Let's start with the target, an acyl-CoA thioester hydrolase from Alphaproteobacteria, one of the enzymes that cut the thioester bond between an acyl group and coenzyme A. This is the chain we worked against, which may be one domain of the full protein.

Target sequence: MSHKLQIRVYYEDTDLAGIVYYANYLKFIERARTEWVRGLGIDQSRLKSETGIVFAVRRIEADYLTPARFDDLLEVETTPARIGGARIELEQRVLRGEDTCFAARVTLAALSASGAPARLPADLRERLASAGAGS

The binder was a minibinder of 93 residues, built mostly from helices.

Starting binder sequence: GSEKERAKEILDRLEEELKELKKKNSEKVFEEIVKEFEKLKGVVSDSIVKYLAKKSKEYLKNNKGDLKNEELRKEKIDEILKSVKHIRVILKV

Structure prediction before any mutation:
């Protein structure tokens, strides 16, 4: 099961060429990851205050396929690919209708307050894994 | 070399020349940057990169008058440097 977030492109998102600047796709997919986690009932601020655990992006592999432009209505699709003990792999796409504008594989790491790798609590892993099972 | 290696060489020169133009307005450096964007467009096969190279060249030429003012020159060149970074990211160079 994939999560979907709708984003409209504004002038602030575009560069001198009138297309979405490459770095802003990373902001779009970050917003989508935040909403995905929220939709699973996970409060990241509470998680941090209660356990010290935060998610950090470890790796992004991305392809820039079709440019997006001002006023395009985009859909950010987030699909869990693998849920491990301390790492989460996601596939994220930015779509405009049938066109894929941007595609990425994102690796998140769970970190403790000290910055060391942390294992995800079992209930959290189950929620994240159930999101992937529906697809 | 490969297309990637040739593009990287052009992008390295563009970045160097853009930084030089940012420091001091120079017609010679301006014309070299225009030529380098044309070379880049001719070397790469990626349509988005071709488009960005074309638009970066057009932006530079359309803003030539502003380059006499140091503050405007820095702002305009920084926008082109962002576009060069965009190209590098697409090409992975």
């Amino acid at each position: 099961m994939s999560h979907k977030l709708q984003i409209r492109v504004y002038y602030e998102d575009t560069d001198l060429a009138g297309i979405v600047y490459y770095a802003n796709y990373l902001k779009f997919i970050e917003r989508a990851r935040t909403e995905w986690v929220r939709g699973l009932g996970i409060d990241q601020s509470r998680l941090k205050s209660e356990t010290g655990i935060v998610f950090a992006v470890r790796r992004i592999e991305a392809d820039y396929l079709t440019p997006a432009r001002f006023d395009d209505l985009l859909e950010v699709e987030t699909t869990p690919a693998r849920i491990g003990g301390a790492r989460i792999e996601l596939e994220q796409r930015v779509l405009r209708g049938e066109d894929t504008c941007f595609a990425a594989r994102v690796t998140l790491a769970a970190l403790s307050a000290s910055g060391a790798p942390a294992r995800l609590p079992a209930d959290l892993r189950e929620r994240l894994a159930s999101a992937g099972a529906g697809s | 070399g490969s297309e990637k290696e040739r593009a990287k060489e052009i992008l390295d020169r563009l970045e160097e020349e853009l930084k030089e133009l940012k420091k001091k307005n120079s017609e010679k450096v301006f014309e070299e940057i225009v030529k380098e964007f044309e070379k880049l467009k001719g070397v790469v096969s990626d349509s988005i990169v071709k488009y960005l190279a074309k638009k970066s060249k057009e932006y530079l030429k359309n803003n030539k008058g502003d380059l006499k003012n140091e503050e405007l020159r820095k702002e305009k060149i920084d926008e082109i440097l962002k576009s060069v970074k965009h190209i590098r990211v697409i090409l992975k160079v």

Everything I'll describe, the structures as well as the effects on binding, was computed from models, and none of it has been tested at the bench.

In the starting model, the binder laid its third and fourth helices against the target. On helix 3, Y51 was the busiest residue. Its side chain hydrogen-bonded to the backbone of the target's A17 and to the target's R69, and it also rested against A17. Nearby, L52 covered the target's I19, K55 lay along A17, Y59 met L16, and I48 sat against L65 and P67. On helix 4, H86 hydrogen-bonded to the target's D15 and nestled among I19, Y21 and Y22. K82 and S83 touched Y21 and L16, while K85, V89 and I90 faced Y22 and Y64. In the loop after that helix, K92 formed a salt bridge with the target's D63 and a hydrogen bond to the backbone of A62.

The first variant carried two helix 3 edits, Y51V and K55Y. Together they were predicted to be strongly damaging, so the parent stayed as it was. In the parent, Y51 held A17 and R69 through hydrogen bonds, and K55 lay against A17. The model didn't settle on a reliable placement for the variant, so its new contacts can't be read. Valine's side chain can't hydrogen-bond, which probably contributed, but the pair doesn't tell us how much each edit mattered.

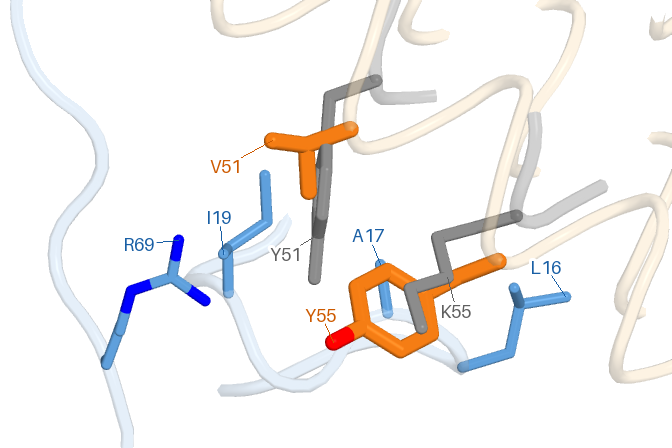
Binder edits Y51V and K55Y near the target's L16, A17, I19 and R69, with the old side chains in gray, the new ones in orange and the target's residues in blue. The close-ups each come from a single predicted structure, whose polar contacts are dashed; some don't hold up in repeat predictions, and the text doesn't count them.

Next came G1M, in the loop at the start of the chain, together with V89A on helix 4. Predicted binding improved, and this variant became the new parent. Residue 1 had no steady contact with the target before or after. At 89, the smaller alanine still touched the target's Y22 and Y64, just as valine had. The contacts therefore don't explain the gain, and the two edits weren't separated.

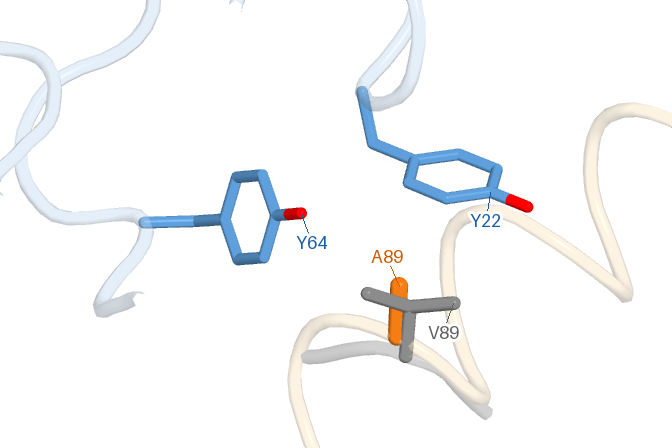
Binder edit V89A beside the target's Y22 and Y64.

From that parent, we looked at L52M, S83I and K85F together. Predicted binding was reduced, and the parent was kept. M52 still covered the target's I19. I83 kept S83's contact with L16 and added one with D15, while F85 pressed on Y22, where K85 had only grazed Y21 and Y22. Elsewhere, I90 lost its contact with Y64. One possible reason is that isoleucine put a greasy side chain beside the charged D15, though any of the three edits could have been responsible.

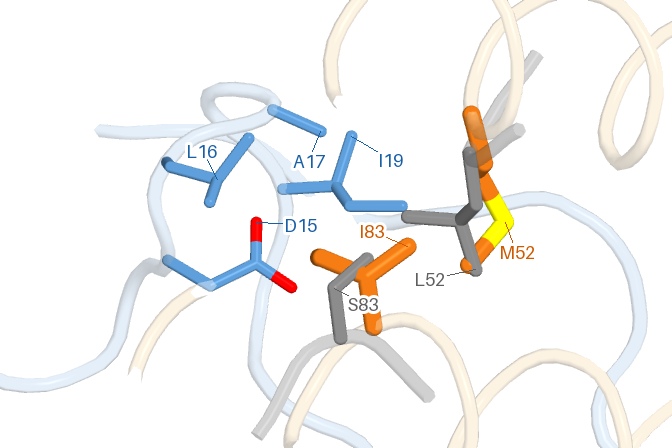
Binder edits S83I and L52M near the target's D15, L16, A17 and I19.

The next variant paired E32Q on helix 2 with K85D on helix 4. Predicted binding was essentially unchanged, and the parent stayed in place. Residue 32 made no steady contact with the target in either form. At 85, lysine had skimmed Y21 and Y22, and aspartate rested more firmly on Y22. Reversing the charge there appeared to be tolerated, perhaps because lysine's charge had no partner on the target to lose.

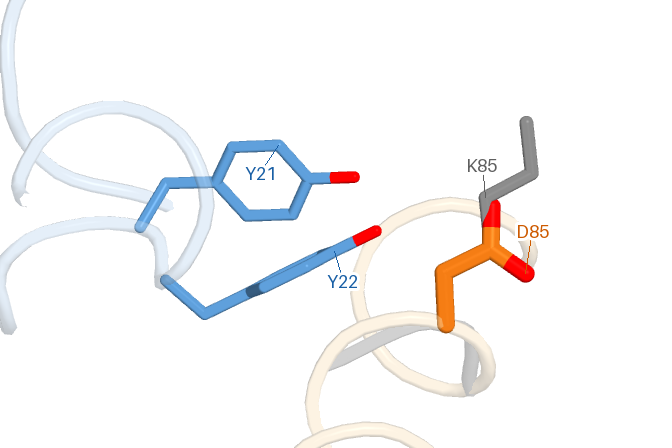
Binder edit K85D beside the target's Y21 and Y22.

Then K92A was tried by itself, in the loop after helix 4. It was predicted to be damaging, and we went on with the parent. K92 had paired its positive charge with the target's negative D63 and hydrogen-bonded to the backbone of A62. Alanine kept no steady contact with the target. Since this was the only edit, losing that charged, hydrogen-bonding side chain is the likely reason.

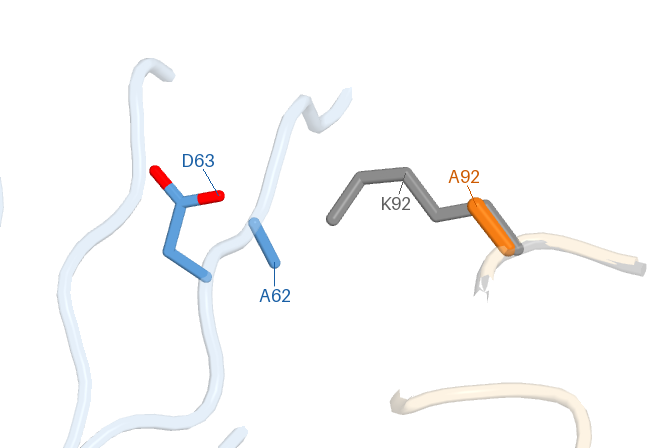
Binder edit K92A near the target's A62 and D63.

Another variant combined S56L on helix 3 with H86F and A89S on helix 4. Predicted binding was strongly reduced, so none of the three was carried forward. In the parent, S56 merely brushed L16, H86 bonded to D15 among I19, Y21 and Y22, and A89 touched Y22 and Y64. The variant's placement was too uncertain to show what replaced those contacts. Phenylalanine can't hydrogen-bond to D15 through its side chain, which is one plausible cause among three edits.

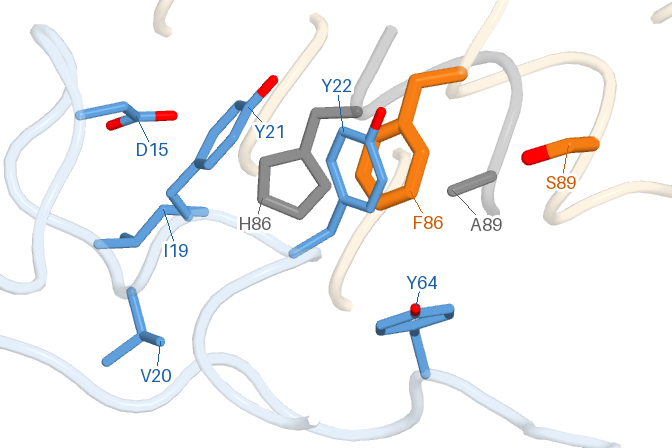
Binder edits H86F and A89S near the target's D15, I19, V20, Y21, Y22 and Y64.

H86F was then made alone. It was predicted to be strongly damaging, and the parent remained. Again the model gave no dependable placement, but this time there was only one edit to consider. Histidine and phenylalanine are both aromatic, so what changed most was polarity. The result suggests that the hydrogen bond to the target's D15 mattered, and that an aromatic ring alone didn't make up for it.

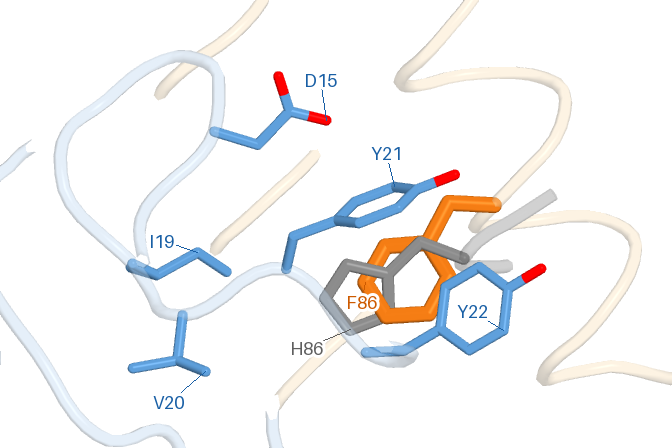
Binder edit H86F near the target's D15, I19, V20, Y21 and Y22.

With E32Q and I80L, predicted binding was unchanged, and the parent was retained. Residue 32 was still away from the target. On helix 4, I80 had only skimmed the target's L16, and L80 settled properly against it. Leucine and isoleucine are equally greasy and the same size, which may be why the exchange made so little difference.

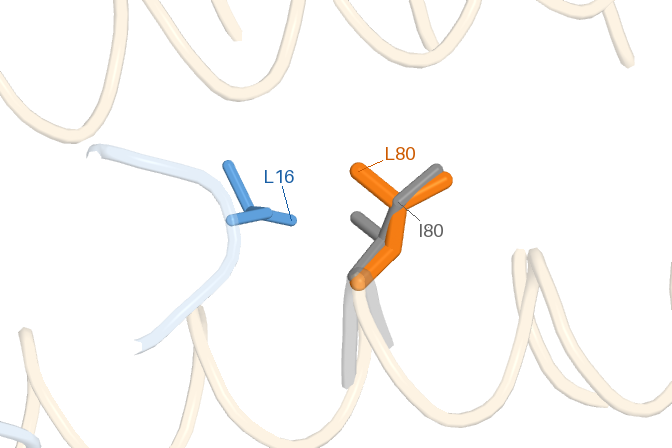
Binder edit I80L beside the target's L16.

S56F, K82I and S83Q came next, the first on helix 3 and the others on helix 4. The combination was predicted to be strongly damaging, and the parent was left alone. Before the edits, S56 lightly touched L16, K82 lay on Y21, and S83 sat against L16. No trustworthy placement came back for the variant, so we can't say which contacts failed. The set put a bulky ring in place of a small serine, removed a positive charge and lengthened another serine, and nothing here isolates one of those changes.

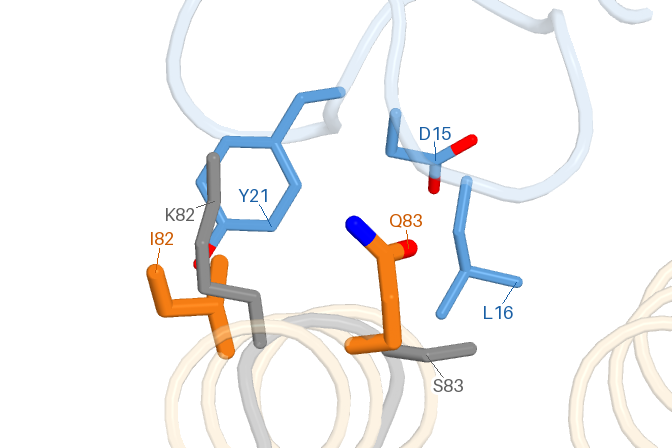
Binder edits S83Q and K82I near the target's D15, L16 and Y21, with the variant laid onto the parent's pose.

The following variant held K55R on helix 3 and A89L on helix 4. Predicted binding fell sharply, and the parent carried on. The edited residues themselves kept their partners: R55 stayed on the target's A17, and L89 stayed on Y22 and Y64. The losses were at their neighbors, where H86 no longer touched Y21 and I90 no longer touched Y64. That thinner contact with the two tyrosines may have contributed, but the pair doesn't say which edit caused it.

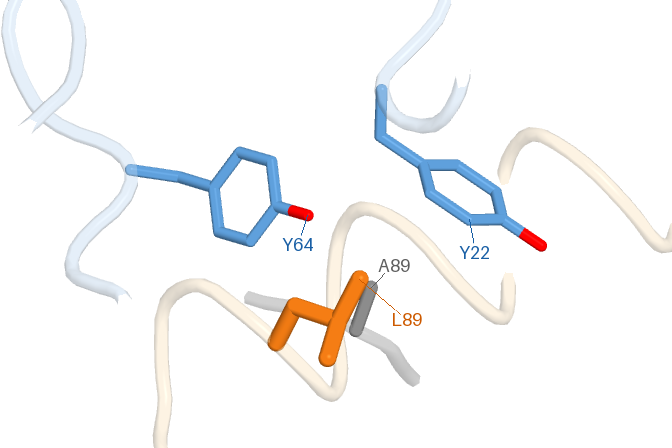
Binder edit A89L beside the target's Y22 and Y64.

K55H, H86F and K92R were combined next. This variant was predicted to be strongly damaging, and the parent was unchanged. The parent had K55 on A17, H86 bonded to D15, and K92 paired with D63. With no reliable placement, we can't tell whether R92 kept the salt bridge, although arginine carries the same positive charge. H86F had already been strongly damaging by itself, so it probably accounts for much of the drop and leaves the other two edits unjudged.

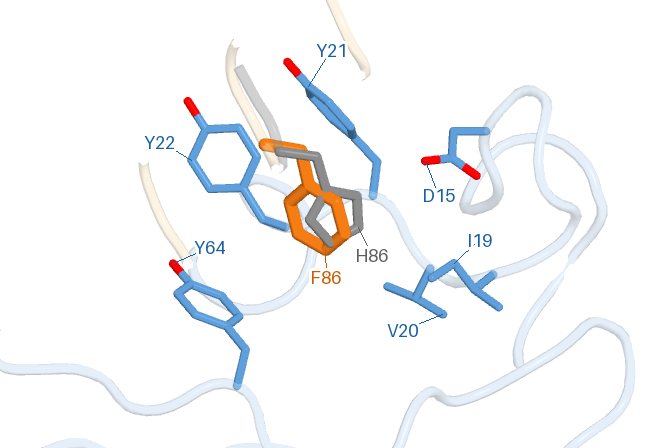
Binder edit H86F near the target's D15, I19, V20, Y21, Y22 and Y64, with the variant laid onto the parent's pose.

Two helix 4 edits followed, K82I and A89P. Predicted binding was strongly reduced, and neither edit was kept. K82 had been lying on Y21, and A89 on Y22 and Y64. The model couldn't place this variant with confidence. Proline tends to disrupt a helix, so A89P is a reasonable suspect, but K82I was there too.

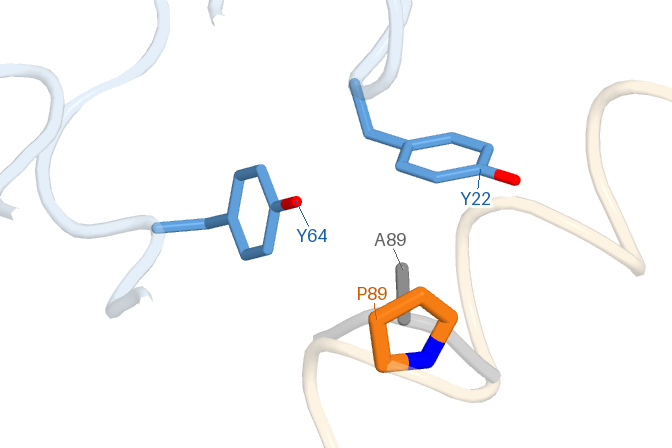
Binder edit A89P near the target's Y22 and Y64, with the variant laid onto the parent's pose.

Next we had L52V and Y59F on helix 3, with K82P on helix 4. The three were predicted to be strongly damaging together, so the parent stood. V52 only skimmed the target's A17 and I19, where L52 had rested firmly on I19. F59 kept its place on L16, and P82 kept its place on Y21, but neighboring S83 lost L16. Valine's shorter side chain may explain the weaker hold on I19. How much of the drop came from that edit remains unknown.

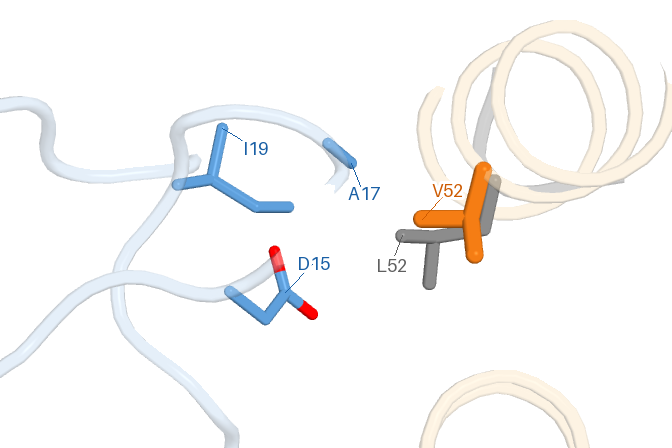
Binder edit L52V near the target's D15, A17 and I19.

L52I and A89V were then tested as a pair. Predicted binding dropped strongly, and we stayed with the parent. Here the contacts gave no warning. I52 still covered I19, V89 still touched Y22 and Y64, and the backbone of K82 even regained a hydrogen bond to the target's Y21. Nothing in that picture explains the drop, and either edit could have been behind it.

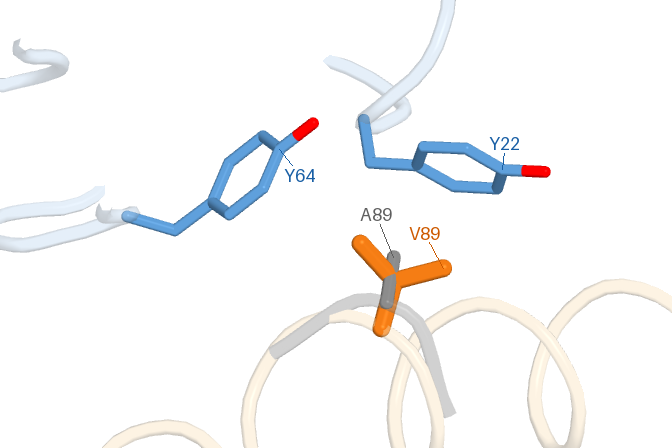
Binder edit A89V beside the target's Y22 and Y64.

The next variant brought together D46N, in the loop before helix 3, with I80L and K85D on helix 4. Predicted binding improved, and all three edits passed into a new parent. N46 made no steady contact with the target, and neither had D46. L80 settled against L16, which I80 had only brushed, while D85 grazed Y21 and Y22 much as K85 had. I80L and K85D had each left predicted binding unchanged when paired with E32Q. The gain may therefore have come from D46N or from the combination, and the contacts don't decide between them.

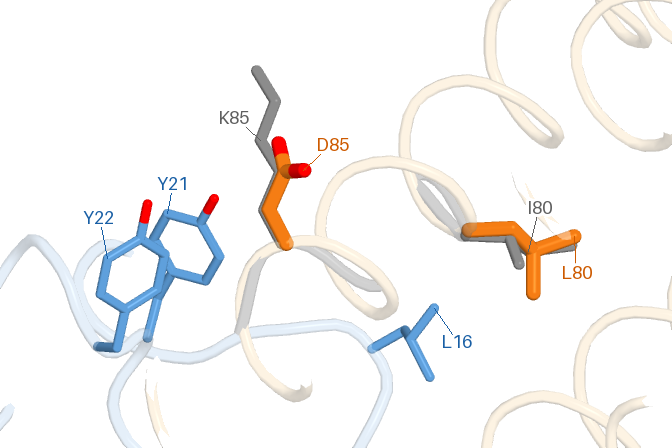
Binder edits K85D and I80L near the target's L16, Y21 and Y22.

On that new parent, A89F was made alone. It was predicted to be advantageous, and it became the parent in turn. A89 had touched Y22 and Y64. F89 touched both and also reached the target's F102. Around it, H86 gained contact with Y64, and I48 moved from L65 to Y64. The likely reason is that a broad aromatic ring suited a patch made of two tyrosines and a phenylalanine.

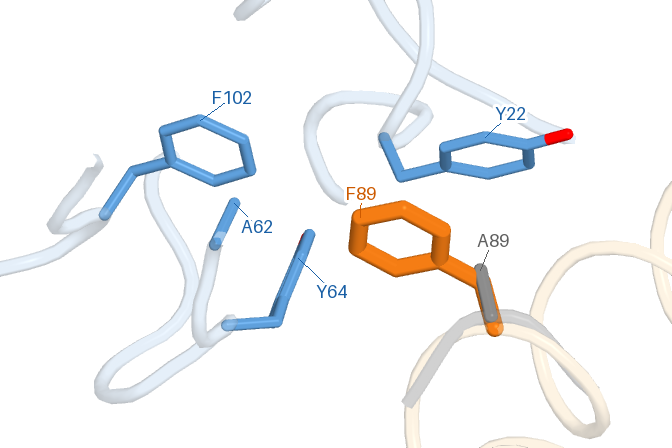
Binder edit A89F near the target's Y22, A62, Y64 and F102.

Back on helix 3, the next variant carried Y51P and K55G. The pair was predicted to be strongly damaging, and the parent was preserved. Y51 had been bonded to the backbone of A17 and to R69, with K55 beside it on A17. The variant had no dependable placement. Proline can't make the side-chain hydrogen bonds that tyrosine made, which probably hurt, though glycine at 55 also removed a whole side chain.

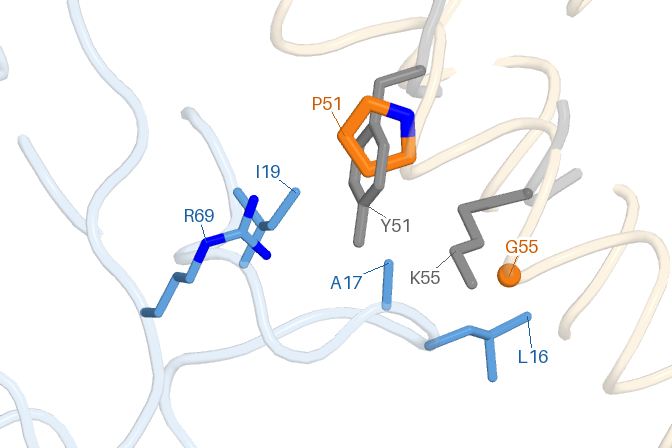
Binder edits Y51P and K55G near the target's L16, A17, I19 and R69.

L52I returned, this time with F89M. Predicted binding was strongly reduced, and F89 stayed in the parent. I52 again kept its contact with I19. M89 held Y22 and Y64 but lost F102, H86 lost Y64, S83 lost L16, and I48 shifted from Y64 back to L65. Methionine has no aromatic ring to set against F102, which may be part of the reason. L52I could also have contributed.

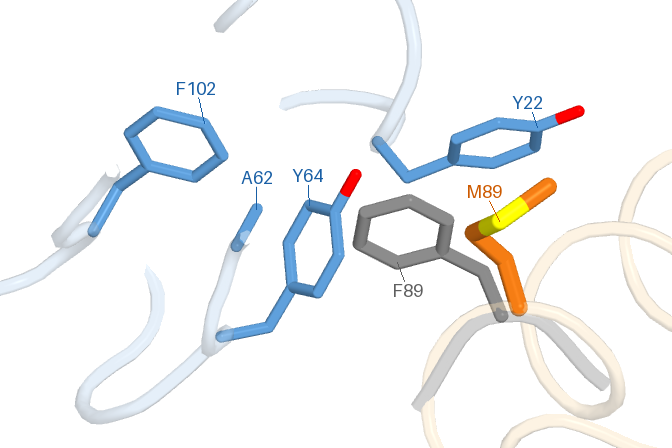
Binder edit F89M near the target's Y22, A62, Y64 and F102.

E79L, on helix 4, was made alone. Predicted binding was unchanged, and the edit wasn't carried forward. Glutamate had only skimmed the target's L16, and leucine did the same. With so little contact on either side of the edit, a neutral result makes sense.

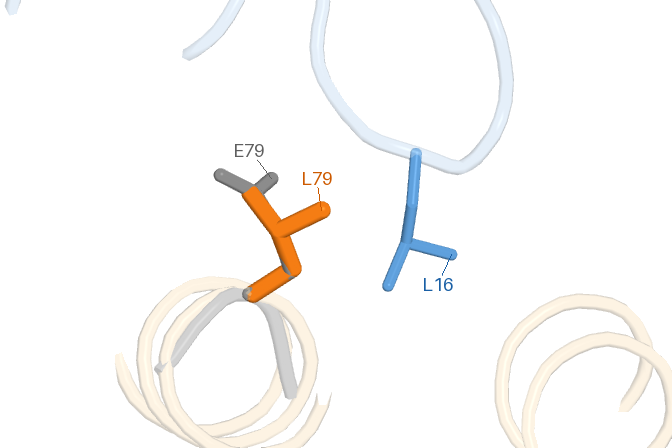
Binder edit E79L beside the target's L16.

That left the parent carrying G1M, D46N, I80L, K85D and F89 as the overall best, with predicted binding far better than the start.

Final binder sequence: MSEKERAKEILDRLEEELKELKKKNSEKVFEEIVKEFEKLKGVVSNSIVKYLAKKSKEYLKNNKGDLKNEELRKEKIDELLKSVDHIRFILKV

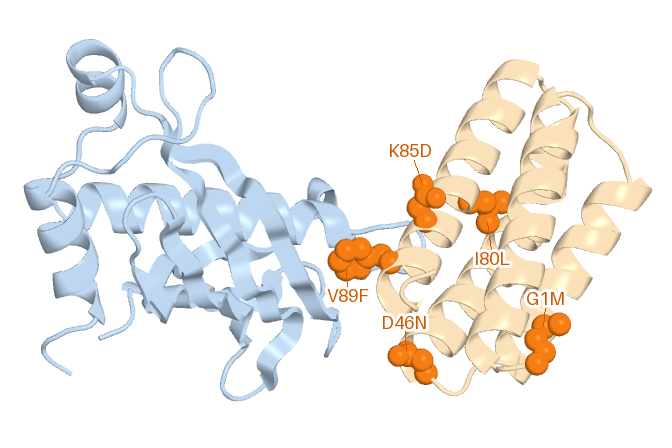
The whole final complex, with the target in pale blue, the binder in pale orange and the side chains that differ from the start shown as orange spheres.

So what does this target seem to want from a binder? The predictions favor a polar, hydrogen-bonding histidine at 86, facing the target's D15 among I19, Y21 and Y22. Phenylalanine failed there even as a single edit. They also favor a positive charge at 92, opposite D63. Alanine was damaging there, and arginine never had a fair test.

At 89, they favor a broad aromatic side chain against Y22, Y64 and F102. Alanine served as a workable smaller choice, while serine, leucine, valine, methionine and proline all appeared in variants that did worse, each with other edits alongside.

On helix 3, the safest reading is to keep tyrosine at 51 for A17 and R69, leucine at 52 for I19, and lysine at 55 for A17. Every variant that changed them was predicted to bind less well, but none of those edits was tested alone. The same caution applies to K82 and S83, near Y21 and L16.

The rim was more forgiving. Position 79 accepted leucine, and 80 and 85 accepted leucine and aspartate in the combinations tried. As for what to avoid, the predictions speak against giving up the polar contacts to D15 and D63. They also advise caution with proline in helices 3 and 4, since it appeared only in strongly damaging variants, though always with company. And keeping a contact was no guarantee: L52I held on to I19 both times, and predicted binding still fell.